# Replacements in a minibinder against a FeeM domain protein

The target is an N-acyl amino acid synthase FeeM catalytic core domain-containing protein from Burkholderiales.

Target sequence: MTDAESWDVREGTVVLVARSKLDGMPIGTIRIHTNEVAPLPLEQSFKLPGRFAGLRLAEATRLGVVADSVGSVVKTALFKAYYLYCVAHNVDYMVITARSPLDRMYERLLFKDVDGATGFIPMAHVGGVPHRVLEFHVKEAEALWRTARHPFYRYMSQTEHPDIVVTESDSQLRVASSTSLVADRA

Starting minibinder: MRFSDLTPAEQAIILVALRAVFDDDGGLSEEDKEHLREFLANPEIQEKLYEIASNIRVSLVPDDEEQ

Predicted complex (target, then binder):
Amino acid sequence: MTDAESWDVREGTVVLVARSKLDGMPIGTIRIHTNEVAPLPLEQSFKLPGRFAGLRLAEATRLGVVADSVGSVVKTALFKAYYLYCVAHNVDYMVITARSPLDRMYERLLFKDVDGATGFIPMAHVGGVPHRVLEFHVKEAEALWRTARHPFYRYMSQTEHPDIVVTESDSQLRVASSTSLVADRA
Amino acid sequence: MRFSDLTPAEQAIILVALRAVFDDDGGLSEEDKEHLREFLANPEIQEKLYEIASNIRVSLVPDDEEQ
């Protein structure tokens, strides 16, 4: 019963797992933190500008996917799940600290530097390794993707993925739907 | 035509294009990025990507399983 277990189960922190429906194996994970009850992990090392005061923020950590050719599809599905989680929780911004080359991945997902943090900033908590601090405006996401003609626009905002269950309410609906499917008999 | 009906080469092209959204070494020109965007925006390509994605379930992990 270490502090790590306590921290993993704190309010405002959840883990999502992507599983293959073909064999049930886990193929990816992402951990999501919100500032609902505690500061985000990045706030241990970086003071966010004052305009974030009072806003609902989320930070993703521990993104991992299988190393095979479908890992990018898994990453895409996990990002959609993260986005849907943020929408369901009225998150204003996703924020992240990213070192090179991870920062370029977030740029391609249309994250931008936080004002006052343009470029790489040494982060004391990781031995002074330079990181960018990036943000993504969740409530503007559809417009941002549409305007950029982003490849994810249709999947993220126009396509249902019913097997993404990111809230307890969604989970209850999915369980009830599966239970009412006496399709085991069909 | 389903994704699984494609040749391995055709499957690879689609997956490489999607990977480039996440993993660009900085070697892509603006013209290449535009072509990639157009390729991925094709409804038939999107449909094949959705076929793969439809085999993926994403759910919350109970705290005990996160160990």

All structures and outcomes here are computed predictions, not measurements.

## 1. I56R and S59G

What affinity change should we expect from I56R with S59G? A large predicted decrease. In the binder's strand, Ile56 rests against target Val73, Val74 and Ala77, while Ser59 pairs its backbone with target Val17. The candidate cannot be placed reliably. Arginine probably suits that greasy patch poorly, and glycine may loosen the strand. The starting sequence remains our working design.

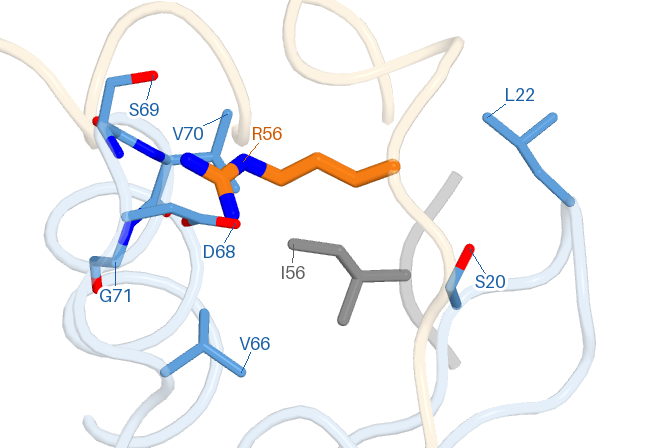
I56R overlaid on the earlier pose, with the old side chain gray, the new one orange, and target residues including Leu22, Ser69 and Val70 blue. Each close-up shows one of several predicted models, with close polar atoms joined by dashes; the text counts only contacts that most of the models share.

## 2. F22L and L60M

Do F22L and L60M make binding tighter or looser? Neither, by prediction, so they are set aside. In the binder's first helix, Leu22 keeps phenylalanine's contacts with target Ser72, Met105 and Phe152 but loses Lys75, Thr76 and Leu109. On the strand, Met60 trades target Val14 for Tyr85 and Glu168. Binder Asp24 also gains a salt bridge to target Arg108, so gains may offset losses.

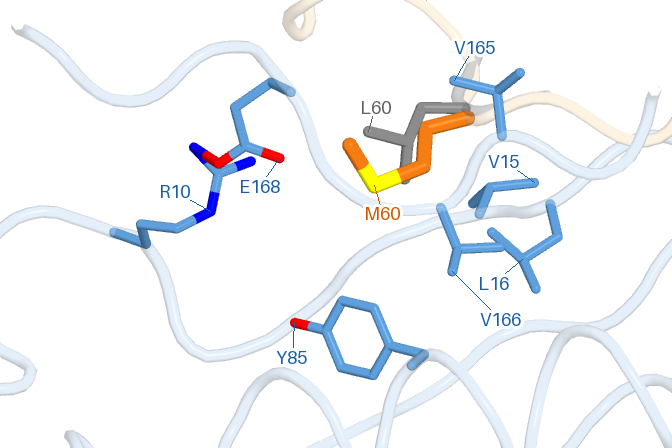
L60M beside target Leu16, Tyr85, Val166 and Glu168.

## 3. V58Y

Which word fits binding after V58Y, stronger or weaker? Much weaker, as modelled. The binder's Val58 nestles among target Leu16, Ala18, Ala77, Ala81 and Ile164, its backbone hydrogen-bonded to Asp163 and Val165. Tyrosine yields no dependable pose. Its ring is probably too large for this pocket, and valine stays.

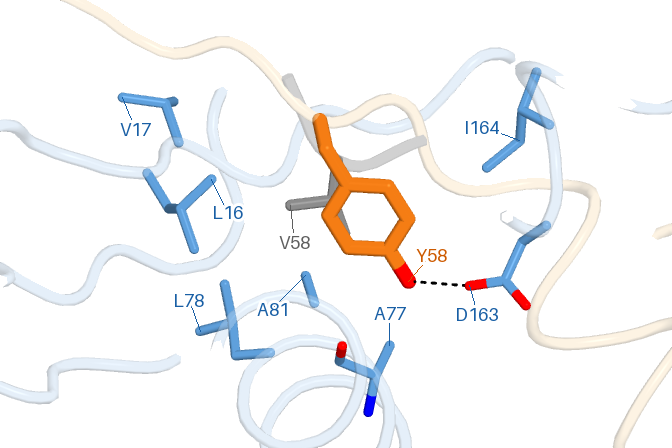
V58Y among target Leu16, Ala77, Ala81 and Ile164.

## 4. D24G

Would D24G strengthen the grip? No, the predicted grip is far weaker. The binder's loop residue Asp24 only grazes target Arg104 and Arg108, and glycine grazes just the latter. Binder Ala20 gains a backbone hydrogen bond to target Arg108, while binder Tyr50 loses its bond to target Thr159. These shifts hardly explain the drop; lost negative charge or a floppier loop might. We keep aspartate.

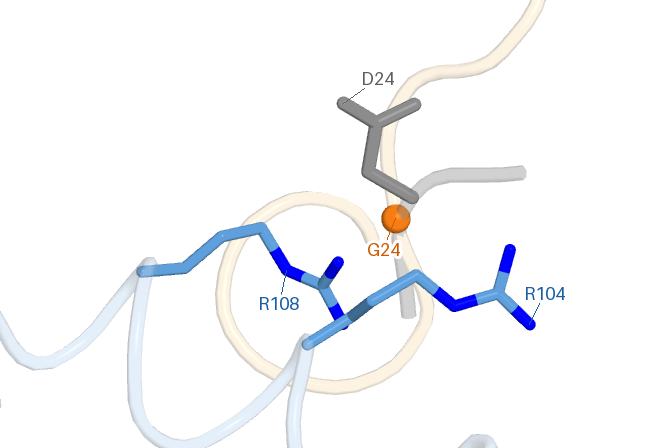
D24G near target Arg104 and Arg108.

## 5. D23N and I56R

Does D23N with I56R enhance binding? No, computed binding falls sharply, and both are dropped. Asparagine removes the charge behind the salt bridge from the binder's loop to target Lys75, while arginine again replaces a hydrophobic strand residue. With no trustworthy pose, we cannot read new contacts or divide the blame.

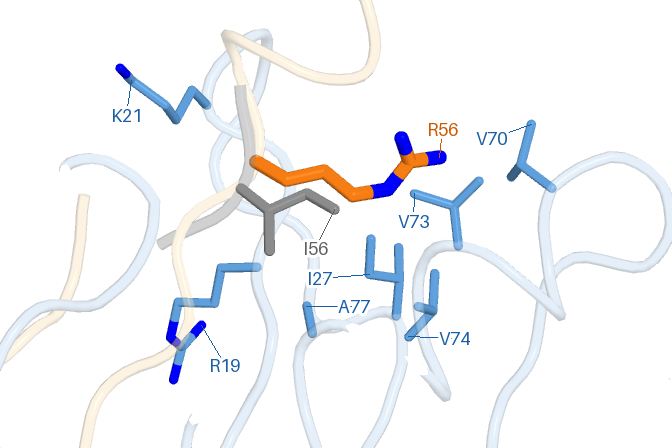
I56R with target Val70, Val73, Val74 and Ala77.

## 6. A53F and V58W

Do A53F and V58W give a better, worse or equivalent binder? A far worse one, by prediction. Ala53, in the binder's third helix, lies against target Tyr155, and binder Val58 occupies the pocket by target Ala77 and Ala81. The candidate's placement is uncertain, but crowding by either aromatic ring is plausible. The small residues stay.

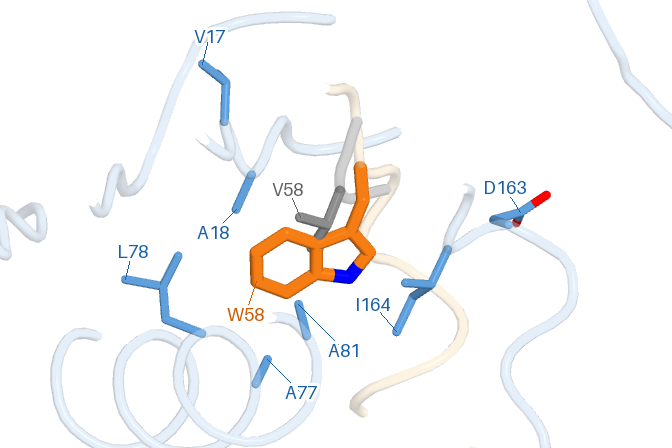
V58W among target Ala18, Ala77, Ala81 and Ile164.

## 7. Y50F and E66K

How should affinity move with Y50F and E66K? It is predicted to rise. In the binder's third helix, Phe50 still lies against target Tyr155 and Thr159, though tyrosine's hydrogen bonds to them are gone. In the tail, Glu66 touches target Val15 and forms a salt bridge with Arg31, whereas Lys66 finds no lasting partner here.

Lost contacts do not explain a gain, and neither replacement can claim it alone. Both enter the working design.

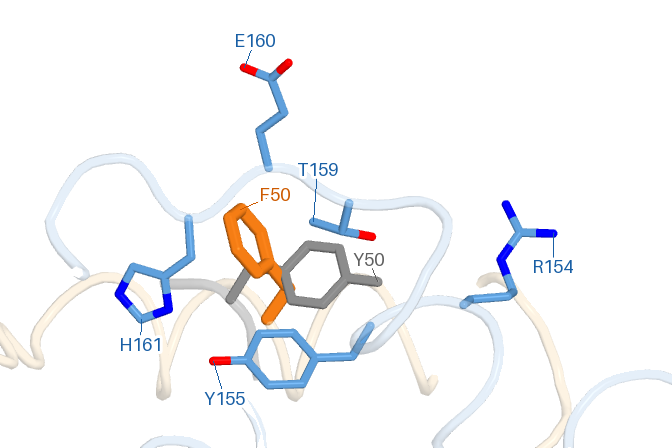
Y50F beside target Arg154, Tyr155 and Thr159.

## 8. Q46H and I56R

Does a candidate with Q46H and I56R hold on more tightly or more loosely? Far more loosely, as computed, so neither is kept. Gln46, in the binder's third helix, starts out hydrogen-bonded to the backbone of target Pro151; histidine's contacts are unknown because no reliable pose emerges. I56R has now fared badly with three different partners, making it the likely cause, though it is never tested alone.

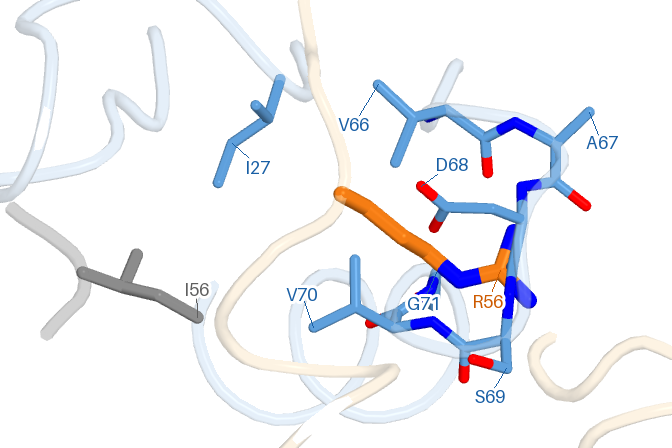
I56R overlaid on the earlier pose, near target Ile27, Asp68, Ser69 and Val70.

## 9. R19W

Is binding stronger or weaker with R19W? Much weaker, the prediction says, and arginine stays. Either side chain at this first-helix position only brushes target Ser72. However, the binder's Leu18 and Phe22 both lose contact with that serine, suggesting that the bulky ring disturbs how the helix sits.

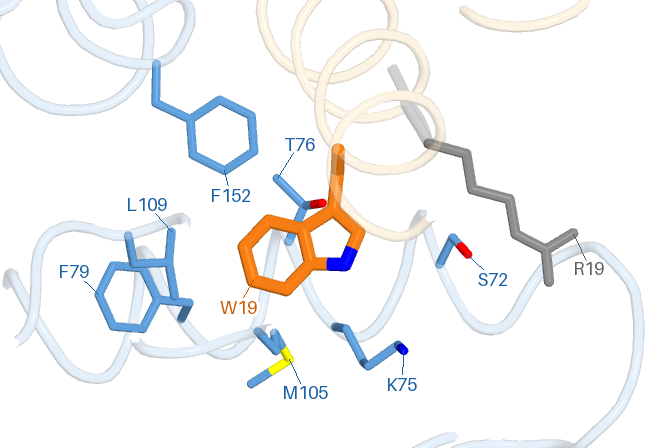
R19W near target Ser72, Lys75 and Thr76, with the old binder overlaid on the new pose.

## 10. F50L and I52T

Would F50L with I52T tighten the hold? No, the modelled hold weakens greatly, and both are discarded. These third-helix positions keep their partners: target Tyr155 and Thr159 for Leu50, and target Val73 for Thr52. Elsewhere, binder Phe22 loses target Ser72. A smaller leucine and a more polar threonine may bury the same surfaces less effectively.

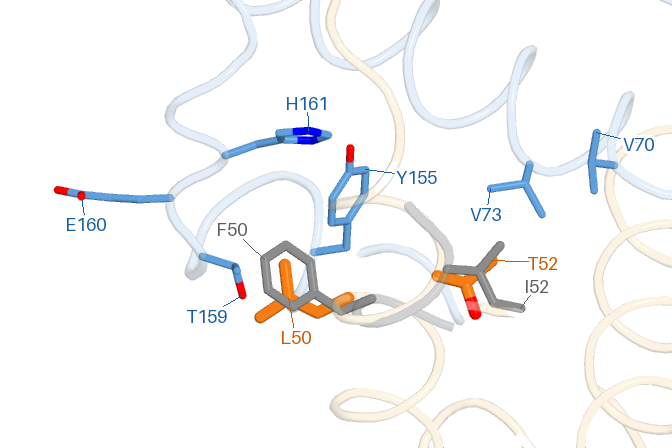
F50L and I52T with target Val73, Tyr155 and Thr159.

## 11. D23A and I52Y

Do D23A and I52Y improve binding? No, they reduce predicted binding and are left behind. Binder Ala23 gives up the salt bridge to target Lys75 and touches Arg104 instead. Binder Tyr52 still meets target Val73, and the binder's Ala20 backbone gains a hydrogen bond to target Arg108. Either the lost charge or the added bulk could be responsible.

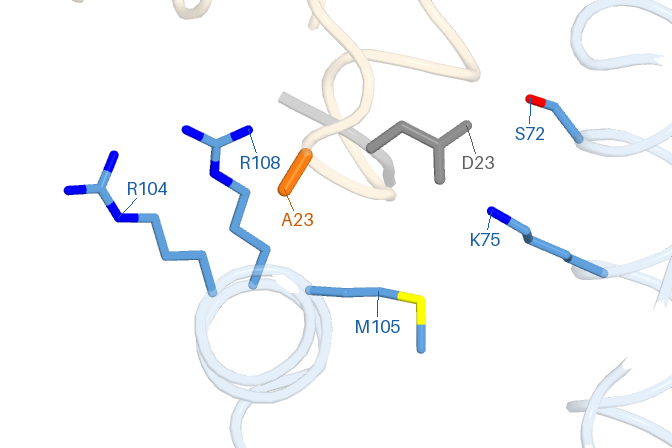
D23A near target Lys75, Arg104 and Arg108.

## 12. L40K

How would you rate L40K: better, worse or equivalent? Far better in predicted binding. Leu40, in the binder's second helix, leans on target Pro151. Lysine preserves that contact and adds a hydrogen bond to the backbone of target Arg149. Its carbon stem can plausibly stand in for leucine while its amine reaches a carbonyl.

Wider shifts may contribute. Binder Val21 gains target Leu109 and His150, and binder Arg2 gains target Leu22. Binder Arg37 no longer sits near the like charge of target Arg108, although binder Gln46 loses its bond to target Pro151. L40K joins the working design.

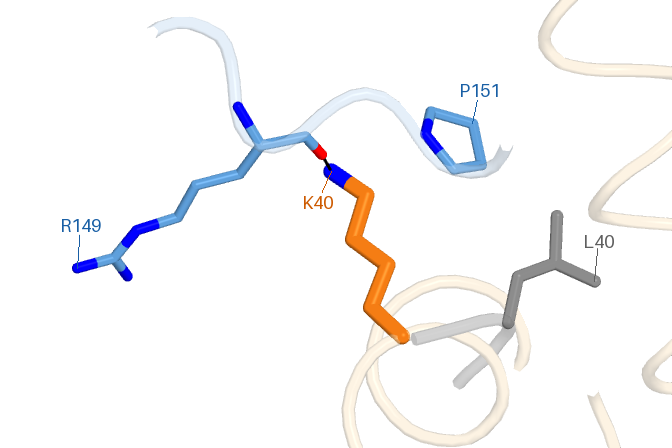
L40K beside target Arg149 and Pro151, with the old binder overlaid on the new pose.

## 13. F22D and D24Y

What do F22D and D24Y do to expected affinity? They lower it, so neither is adopted. Binder Asp22 hydrogen-bonds to target Ser72 and touches Lys75, but loses the ring's contacts with Thr76, Met105, Leu109 and Phe152. Binder Tyr24 gives up aspartate's contact with target Pro101 and only skims Arg108. Uncovering hydrophobic surface and altering the loop could both be costly.

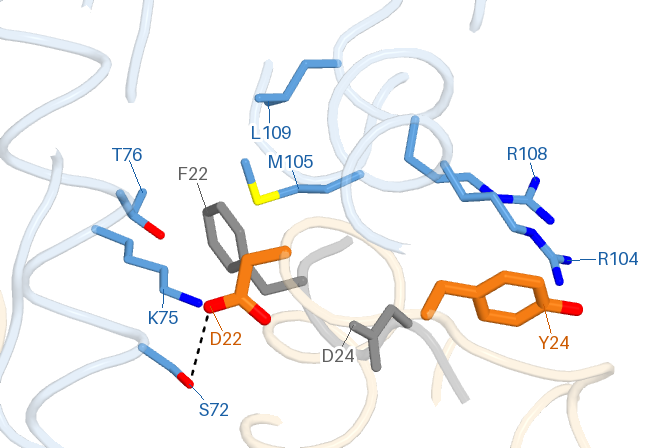
F22D and D24Y with target Ser72, Lys75, Met105 and Arg108.

## 14. E65V

Is binding tighter or looser with E65V? Neither; it is predicted to be about the same. Glutamate and valine both lack a stable target contact at this position in the binder's tail, which probably explains the indifference. The working design is unchanged.

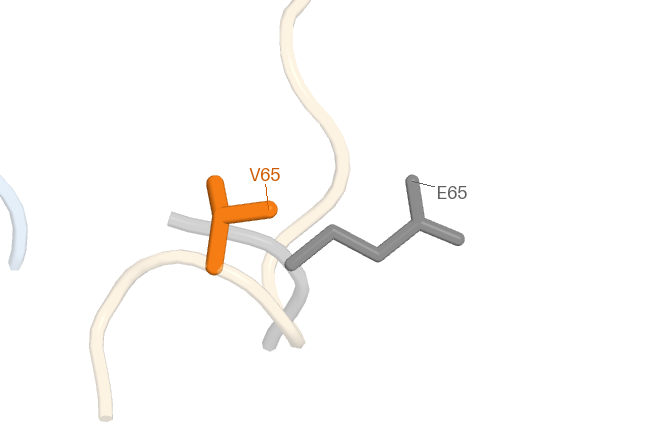
E65V, with no target residue near enough to draw.

## 15. F50W and S59T

Stronger or weaker with F50W and S59T? About equal in computed binding, so neither carries forward. Binder Trp50 keeps target Tyr155 but exchanges Arg154 and Thr159 for Thr76 and Phe152, while binder Ala53 loses target Tyr155. The strand's Thr59 preserves serine's backbone pairing with target Val17. The larger ring appears to trade one set of contacts for a comparable one.

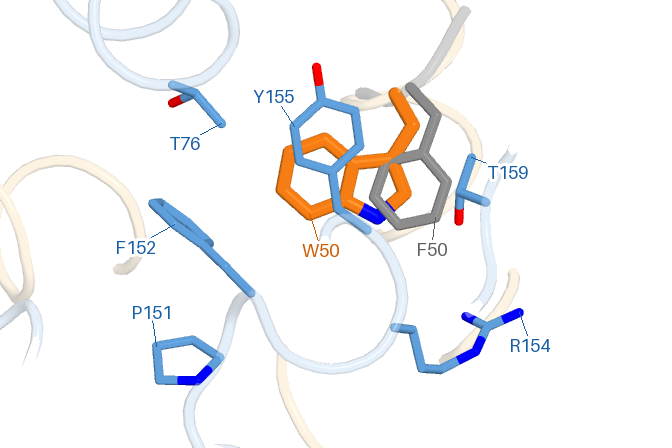
F50W among target Thr76, Phe152, Arg154 and Tyr155.

## What this target wants from a binder

The best design carries L40K, Y50F and E66K, and its predicted binding is far better than that of the start.

Final sequence: MRFSDLTPAEQAIILVALRAVFDDDGGLSEEDKEHLREFKANPEIQEKLFEIASNIRVSLVPDDEKQ

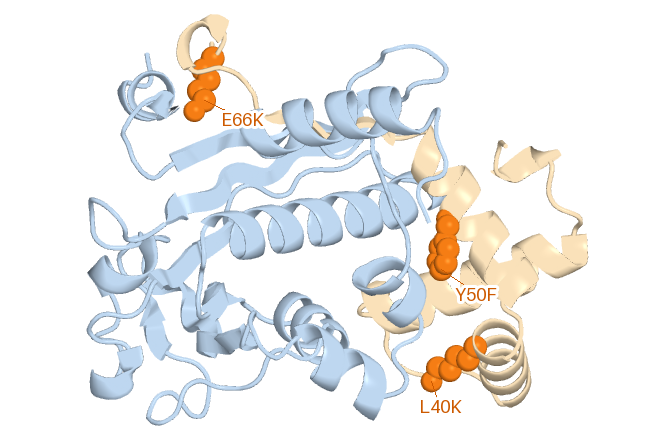
The final complex, with the target pale blue, the binder pale orange and the side chains changed from the start as orange spheres.

The predictions favor a binder strand that pairs its backbone with the target and presents compact hydrophobic side chains. Binder Ile56 suits the patch around target Val73 and Ala77, and binder Val58 suits the pocket by target Leu16 and Ile164. They argue against arginine at 56 and large rings at 58.

On the binder's helices, they favor a hydrophobic residue at 22, facing target Met105 and Phe152, and an aromatic one at 50, against target Tyr155. Both lessons come from paired replacements, as does the case for keeping binder Asp23, Ile52 and Ala53. The clearest gain is lysine at 40, which covers target Pro151 while reaching the backbone of Arg149.

Finally, the predictions favor care even where contact is light. The binder's tail tolerates valine at 65, but Arg19 and Asp24 are worth keeping: avoid tryptophan at the first and glycine at the second.